# Side-chain swaps in an antibody against a barstar domain protein

An aspartate on one of the target's helices lies between a tryptophan and an alanine in sequence, placing a negative charge beside a broad aromatic surface. The target is a barstar (barnase inhibitor) domain-containing protein, possibly just one domain of it, and the binder is an antibody Fv.

Target sequence: MDHSDMQVSDLLVLELQGFHDAYGSGPDFWDAYQRIMGVAAHAGGNLINLANEMASLAQGLGAIDRAQLL

Starting design: VH: EVQLVESGGGLVQPGRSLRLSCTASGFTFSDSRMSWVRQAPGKGLEWVAEIMRKRIDYHTEYAESVKGRFTISRDDSKSIVYLQMNSLRTEDTALYYCTRHPLPDDVKKQGFTNYMDVWGKGTTVTVSS VL: DIQMTQSPSSVSASVGDRVTITCRASQSVFNVLNWYQQKPGKAPKLLIYAASRLQSGVPSRFSGSGSGTDFTLTISSLQPEDFASYFCQQGLFYPYTFGGGTKVEME

A model of the two together, with the target as the first chain:
């Protein structure tokens, strides 16, 4: 129960964090970010919410100076 | 000098196949994501397909209009990106550009390199009866 | 798919004029908006990326602004080599999409 509401976006965010842990915030991290956006686009769902969550994570990891949240 | 040179365009009948090639020079090809963009005569630009680097498992993305019919691929040892176009339709008639996405500039922490900083001259594909 | 609406579709201008082109996205694309110039018979050329960042080698008379859904390309003092078509492109969501273009032509 308590994992079901977290699974889709939480799993994608964990995947991105795993890339940051492995590769830092260089080119491999940003290409992984882009791949995750592509995978999420095919799954359907709230892409703008996912984009905001991933941007906030990237800012919190120090990978960008400022998130562009709307 | 950074260059992308497309080849393989031509006149084909609907339902046939064609393979485009794009030869890259003047930069480290394996460091770049690559895309194909097309422009129908007198029309705007349409992104067609992208292939990512080996480190991202050569992940590919496609426009819905070509999904299942076109396949993008790359050979890093030859610095070539390909577009295999199957089941061609008249609406696929266009000038096809090979394009490069640069590596992210992490000094400024900008992130996205979904812009195309190098374009070839294009190769023309005409699909008609 | 994100629709990109450019306006105007064409503008007649003279050398020295200030030219402003707008681009509107059907939903927010953050600042992930790029501008290209295309002259007849030539491939597009990148001018601006990330809404406002000038590509290397592009003259400083070109500038970009905006975020979210509304974006502007400005040419502060039009030069003879600036008569061309201009396209915006969003790159946040696959598929990447382009605006319909704005033709800047000599009056």
């Amino acid at each position: 129960m308590d994992h079901s509401d977290m699974q889709v976006s939480d799993l994608l965010v964990l995947e991105l964090q795993g890339f940051h842990d492995a590769y830092g915030s260089g080119p491999d991290f940003w290409d992984a970010y882009q791949r995750i956006m592509g995978v999420a686009a095919h799954a359907g769902g709230n892409l703008i919410n996912l984009a905001n969550e991933m941007a906030s994570l990237a800012q919190g990891l120090g990978a960008i100076d400022r998130a562009q949240l709307l | 000098e950074v260059q992308l040179v497309e080849s393989g365009g031509g006149l084909v009948q609907p339902g046939r196949s064609l393979r485009l090639s794009c030869t890259a020079s003047g930069f480290t090809f394996s460091d770049s994501r690559m895309s194909w963009v097309r422009q129908a005569p007198g029309k705007g630009l349409e992104w067609v397909a992208e292939i990512m680097r080996k480190r991202i498992d050569y992940h590919t993305e496609y426009a819905e209009s070509v999904k299942g019919r076109f396949t993008i691929s790359r050979d890093d040892s030859k610095s070539i990106v390909y577009l295999q176009m199957n089941s061609l339709r008249t609406e696929d008639t266009a000038l096809y550009y090979c394009t490069r996405h640069p590596l992210p500039d992490d000094v400024k922490k900008q992130g996205f390199t979904n812009y195309m900083d190098v374009w070839g001259k294009g190769t023309t594909v005409t699909v008609s009866s | 798919d994100i629709q990109m609406t450019q306006s105007p579709s064409s503008v007649s201008a003279s050398v020295g004029d200030r030219v402003t082109i707008t681009c509107r996205a059907s939903q927010s694309v953050f600042n992930v908006l790029n501008w290209y110039q295309q002259k007849p018979g030539k491939a597009p050329k990148l001018l601006i990326y990330a809404a406002s960042r000038l590509q290397s080698g592009v003259p400083s008379r070109f500038s970009g602004s905006g975020s979210g859904t509304d974006f502007t390309l400005t040419i502060s003092s039009l030069q003879p080599e600036d008569f061309a078509s201009y396209f915006c492109q969003q790159g946040l969501f696959y598929p990447y999409t382009f605006g319909g273009g704005t033709k800047v032509e000599m009056e």

Binder residues are marked HC (heavy chain) or LC (light chain) and numbered sequentially along each chain; unmarked residues belong to the target. All structures and effects on binding here are computed, so they are plausible estimates rather than measurements.

## HC Met52 to Glu and HC Gly111 to Leu

HC Met52, in CDR-H2, rests against target Gln34 and Arg35, while HC Gly111, in CDR-H3, grazes Trp30. Do these swaps tend to improve or spoil binding?

They are predicted to spoil it badly. No reliable pose emerges, and either a lost nonpolar contact or a crowded loop could be responsible.

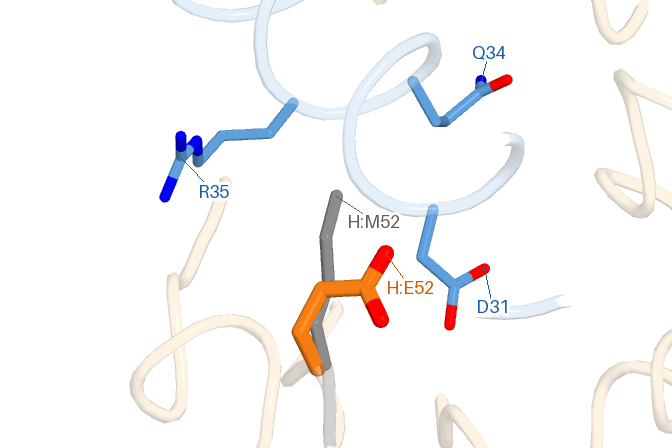
HC Met52 to Glu, overlaid on the earlier pose, with the old side chain gray, the new one orange, and target Asp31, Gln34 and Arg35 blue. Each close-up shows one of several predicted models, with close polar atoms joined by dashes; the discussion ignores those that don't recur across predictions.

## HC Ile56 to Lys and HC His59 to Phe

Both CDR-H2 residues lie against target Arg35, and HC Ile56 also touches Asp31. Should we worry about binding?

Yes, it is predicted to worsen greatly, with no dependable pose. Lysine may repel Arg35, but its effect cannot be separated from the phenylalanine's.

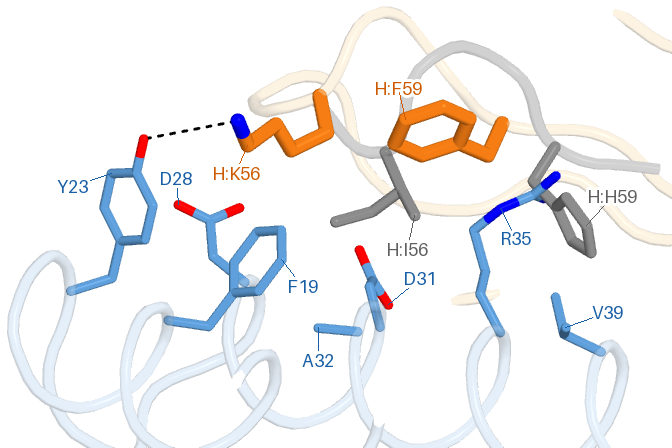
HC Ile56 to Lys and HC His59 to Phe, near target Phe19, Asp31, Arg35 and Val39.

## HC Arg53 to Leu and LC Ser28 to Thr

HC Arg53, in CDR-H2, forms salt bridges with target Asp28 and Asp31 and hydrogen-bonds to the Pro27 backbone. LC Ser28, in CDR-L1, touches Leu70. Would these swaps disrupt binding?

Yes, modelled binding is severely disrupted, and the pose is uncertain. Leucine cannot pair with aspartates, a plausible cause that this variant does not isolate.

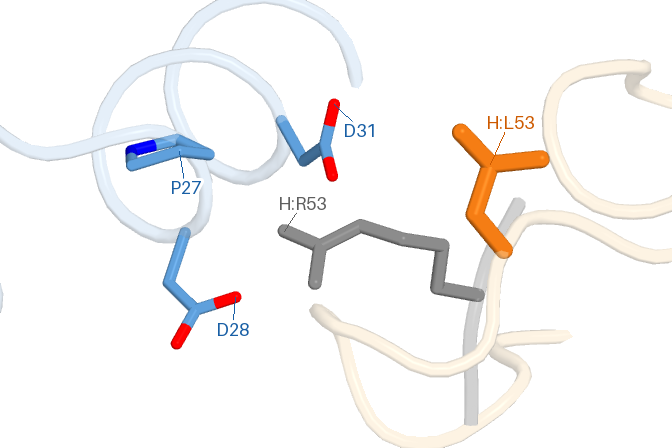
HC Arg53 to Leu, near target Pro27, Asp28 and Asp31.

## HC Arg53 to His

Here only the arginine bridging target Asp28 and Asp31 changes. Is binding lower or higher?

Far lower, in the prediction, and no convincing pose forms. Histidine is shorter and mostly neutral, so it probably lacks the reach and charge these aspartates favor.

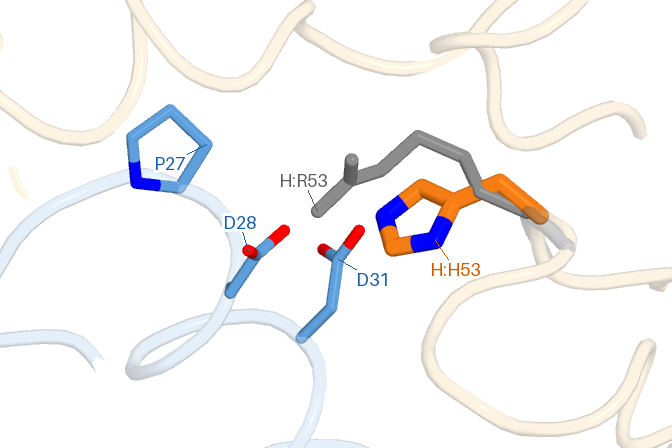
HC Arg53 to His, overlaid on the earlier pose, near target Pro27, Asp28 and Asp31.

## LC Phe30 to Gly and LC Tyr96 to His

LC Phe30, in CDR-L1, leans on target Ala51 and Gln68. LC Tyr96, in CDR-L3, hydrogen-bonds to Gln34. Does this pair improve or spoil binding?

It improves predicted binding, and the variant becomes the running best. LC Gly30 only brushes Gln68 and Leu70, as LC His96 does Gln34. Elsewhere, HC Lys108 gains contact with Asp65, HC Phe112 with Gln34, and LC Leu92 with Leu70. Smaller side chains may let the loops settle closer, though neither swap can be credited alone.

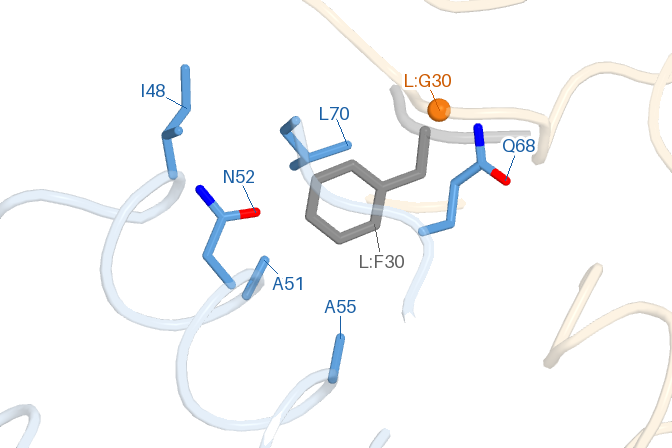
LC Phe30 to Gly, near target Ala51, Gln68 and Leu70.

## HC Leu103 to Glu

HC Leu103, in CDR-H3, sits against target Pro27. Is there reason to fear for binding?

Yes, it is predicted to worsen. The glutamate still touches Pro27 but brings its negative charge close to Asp31, which probably repels it.

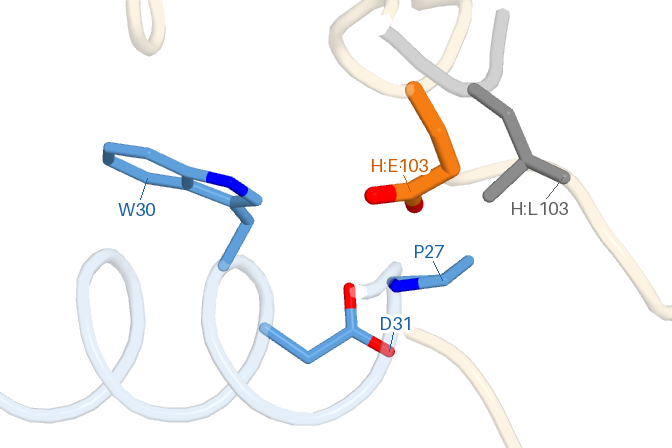
HC Leu103 to Glu, near target Pro27, Trp30 and Asp31.

## HC Asp57 to Thr

In the running best, HC Asp57 of CDR-H2 forms a salt bridge with target Arg35. Would threonine disrupt binding?

Yes, computed binding falls sharply, leaving no trustworthy pose. A neutral side chain presumably cannot replace aspartate as the partner for this positive charge.

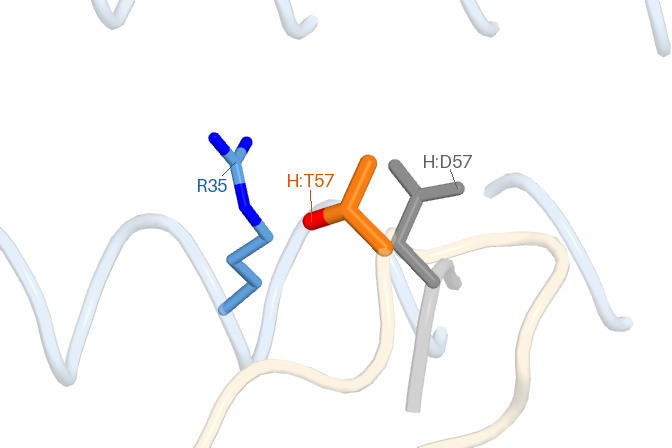
HC Asp57 to Thr, beside target Arg35.

## HC His59 to Gln and LC Val29 to Trp

HC His59 rests on target Arg35, while LC Val29, in CDR-L1, just reaches Leu70. Is binding lower or higher afterward?

It is predicted to be much lower. The new residues keep similar contacts, but HC Lys67 loses its hydrogen bond to His42, HC Lys108 its bond to the Gly62 backbone, and HC Val107 its contact with Trp30. These scattered losses suggest a shifted fit, which either swap might cause.

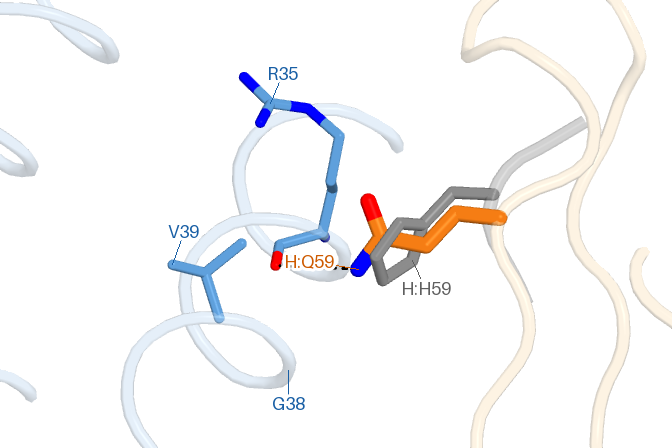
HC His59 to Gln, near target Arg35, Gly38 and Val39.

## HC Arg53 to Tyr and HC Lys108 to Asn

HC Arg53 pairs with target Asp28 and Asp31. HC Lys108, in CDR-H3, lies along Ile64 and Asp65 and hydrogen-bonds to the backbone at Gly62 and Asp65. Do the swaps help or harm binding?

They are expected to harm it greatly, and the binder cannot be placed reliably. Each removes a positive charge near an aspartate, so both may contribute.

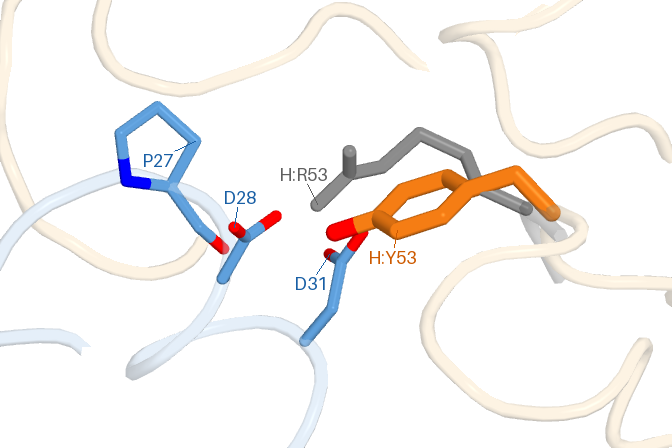
HC Arg53 to Tyr, overlaid on the earlier pose, near target Pro27, Asp28 and Asp31.

## HC Arg33 to Gln and LC His96 to Ser

HC Arg33, in CDR-H1, makes a salt bridge with target Asp31, and LC His96 grazes Gln34. Should these swaps worry us?

Yes, predicted binding is far worse, with no settled pose. Losing the salt bridge may matter, but the paired swaps leave the cause open.

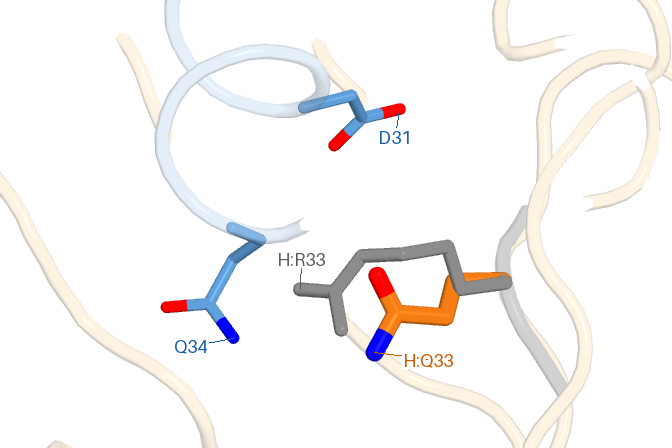
HC Arg33 to Gln, overlaid on the earlier pose, near target Asp31 and Gln34.

## HC Arg53 to Leu

Leucine again replaces the partner of target Asp28 and Asp31, now as the only swap. Would it disrupt binding?

Yes, severely, according to the prediction, and no credible pose remains. The swap is damaging by itself, probably because a hydrocarbon offers nothing to the aspartates' charges.

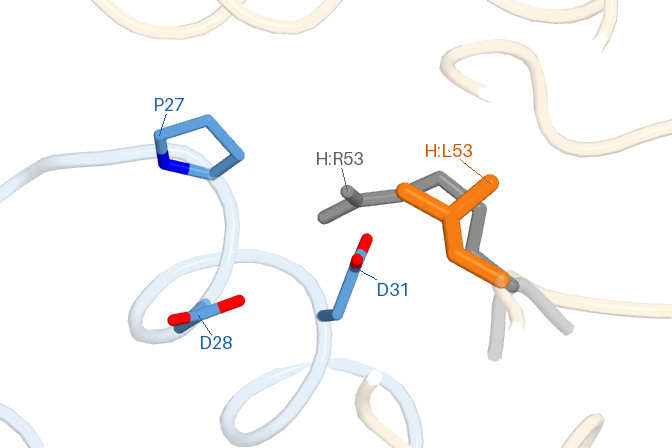
HC Arg53 to Leu, beside target Pro27, Asp28 and Asp31.

## HC Arg33 to Phe

An aromatic ring replaces the CDR-H1 arginine paired with target Asp31. Is binding lower or higher?

Modelled binding is far lower, and the pose is unresolved. Beyond the lost charge, a rigid nonpolar ring may fit poorly beside Asp31 and Gln34.

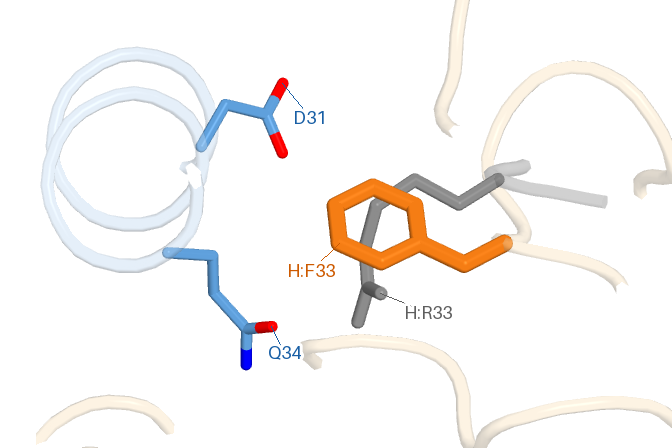
HC Arg33 to Phe, near target Asp31 and Gln34.

## HC Lys109 to Tyr

HC Lys109, in CDR-H3, only skims target Asp65 in the running best. Does tyrosine improve or spoil binding?

It seems to do neither in the prediction, and is not carried forward. The tyrosine finds no lasting contact, and HC Lys108 loses its contact with Ile64 and its bonds to the Gly62 and Asp65 backbone. This edge of the interface appears to tolerate some rearrangement.

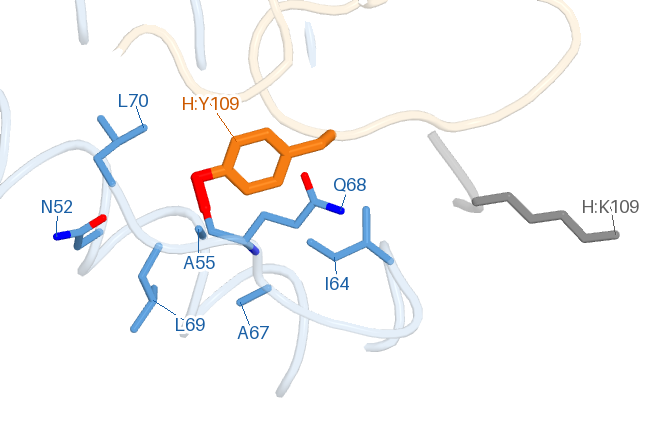
HC Lys109 to Tyr, with the old binder overlaid on the new pose, near target Ile64, Gln68 and Leu70.

## HC Val107 to Gly

HC Val107, in CDR-H3, presses against target Trp30. Should we be concerned for binding?

Yes, it is predicted to weaken. Glycine makes no steady contact, and HC Lys108 lets go of Gly62, Ile64 and the Asp65 backbone. HC Pro104 now meets Pro27, and HC Lys109 meets Ala63 and Ile64, apparently without making up for the lost nonpolar contact on Trp30.

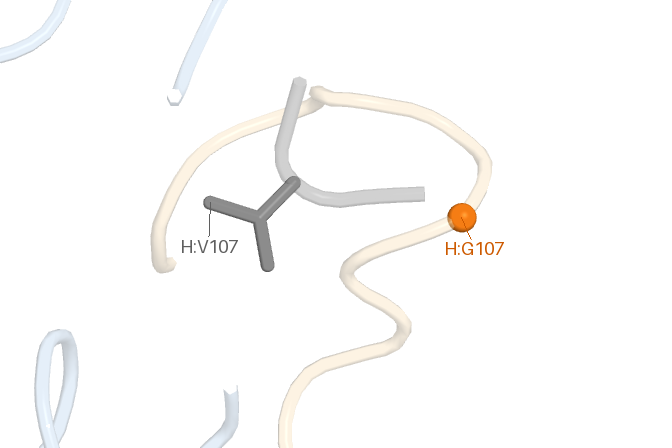
HC Val107 to Gly, with the old binder overlaid on the new pose and no target residue close enough to draw.

## HC Arg33 to Ser and HC Asn114 to Pro

HC Arg33 bridges to target Asp31, while HC Asn114, in CDR-H3, lightly touches Gln34. Would the pair disrupt binding?

No, computed binding looks undisturbed, and the running best stays. HC Ser33 merely brushes Asp31, as HC Pro114 does Gln34, and HC Lys108 stops resting on Asp65. However, HC Arg53 settles against Asp31, HC Leu103 against Trp30, and HC Phe112 against Tyr33. These gains may offset the salt bridge, which seems dispensable in this combination.

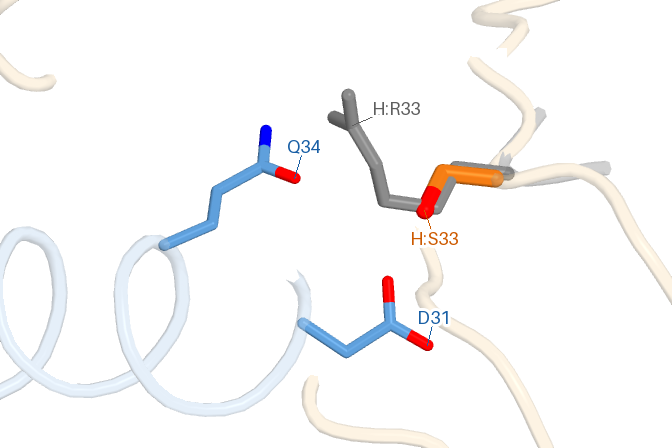
HC Arg33 to Ser, near target Asp31 and Gln34.

## HC Leu103 to Tyr

Tyrosine replaces the CDR-H3 leucine that rests on target Pro27. Is binding lower or higher?

Predicted binding is higher, and this variant becomes the running best. Tyrosine keeps Pro27, reaches Trp30 and hydrogen-bonds to Asp31. A ring tipped with a hydroxyl probably suits this meeting of nonpolar and acidic surfaces, even though HC Lys108 loses its Gly62 bond and its packing against Asp65.

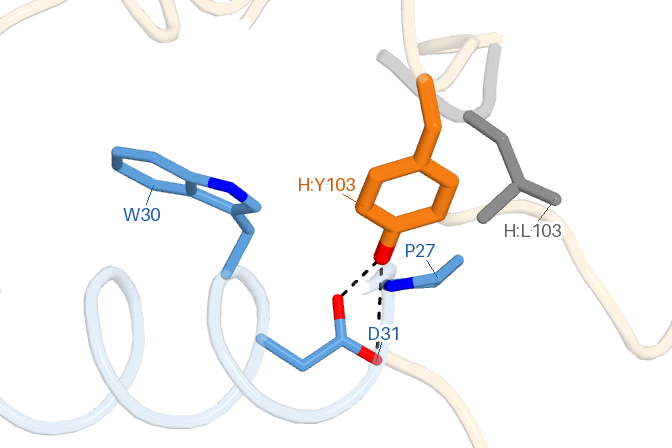
HC Leu103 to Tyr, near target Pro27, Trp30 and Asp31.

## HC Arg53 to Phe

HC Arg53 now lies against target Pro27 while bridging Asp28 and Asp31. Does phenylalanine tend to improve or spoil binding?

It is predicted to spoil it badly, with no reliable pose. A ring might cover proline, but it presumably cannot stand in for the charge pairing.

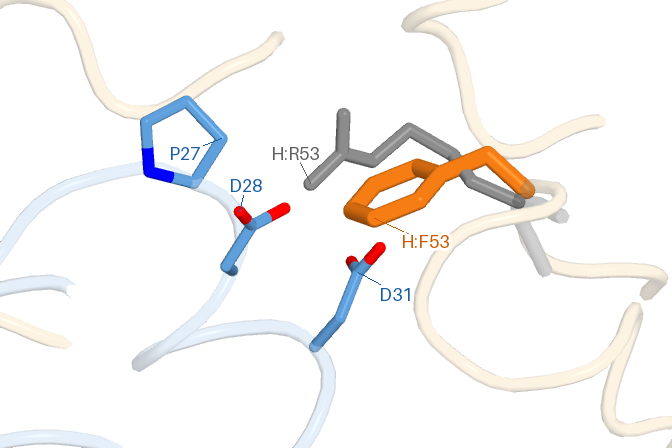
HC Arg53 to Phe, overlaid on the earlier pose, near target Pro27, Asp28 and Asp31.

## HC Tyr103 to Gln

HC Tyr103 covers target Pro27 and Trp30 and hydrogen-bonds to Asp31. Should this swap worry us?

Yes, binding is predicted to worsen greatly. Glutamine keeps only Pro27, HC Val107 leaves Trp30, and HC Lys108 leaves Ile64 and the Asp65 backbone. HC Pro104 picks up Trp30, and HC Lys109 picks up Gly62 and Ile64, but a flexible amide seems a poor substitute for the ring.

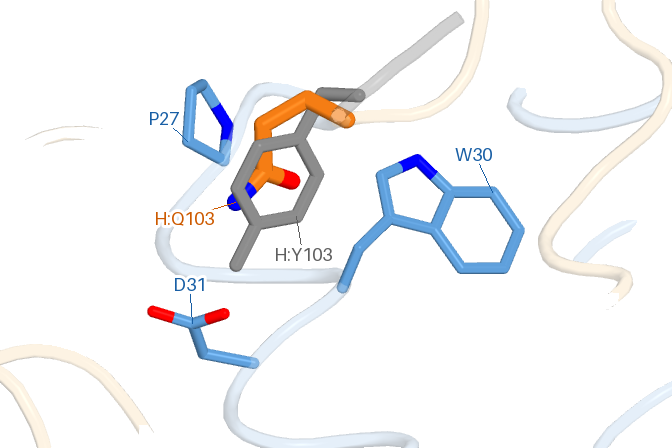
HC Tyr103 to Gln, near target Pro27, Trp30 and Asp31.

## The design carried forward

The overall best carries LC Phe30 to Gly, LC Tyr96 to His and HC Leu103 to Tyr. It is predicted to bind far better than the start, with a confidently modelled interface.

Final design: VH: EVQLVESGGGLVQPGRSLRLSCTASGFTFSDSRMSWVRQAPGKGLEWVAEIMRKRIDYHTEYAESVKGRFTISRDDSKSIVYLQMNSLRTEDTALYYCTRHPYPDDVKKQGFTNYMDVWGKGTTVTVSS VL: DIQMTQSPSSVSASVGDRVTITCRASQSVGNVLNWYQQKPGKAPKLLIYAASRLQSGVPSRFSGSGSGTDFTLTISSLQPEDFASYFCQQGLFYPHTFGGGTKVEME

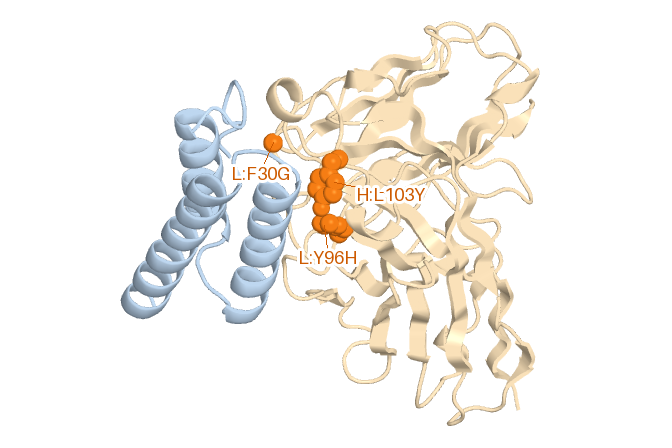
The whole final complex, with the target pale blue, the binder pale orange, and side chains that differ from the start as orange spheres.

## What this target wants

The predictions favor complementary charges in CDR-H2: arginine at HC 53 for target Asp28 and Asp31, and aspartate at HC 57 near Arg35. In CDR-H3, they favor tyrosine at HC 103, spanning Pro27, Trp30 and Asp31, with nonpolar valine at HC 107 against Trp30. On the light chain, they prefer glycine at LC 30 and histidine at LC 96 as a pair. HC Arg55 on Asp28, and LC Phe93 and LC Tyr94 around Met37, also support the modelled interface, though no swap tests them.

The predictions argue against uncharged replacements at HC 53, threonine at HC 57, glutamate or glutamine at HC 103, and glycine at HC 107. At HC 33 they disfavor phenylalanine, while tolerating a small serine when proline at HC 114 accompanies it.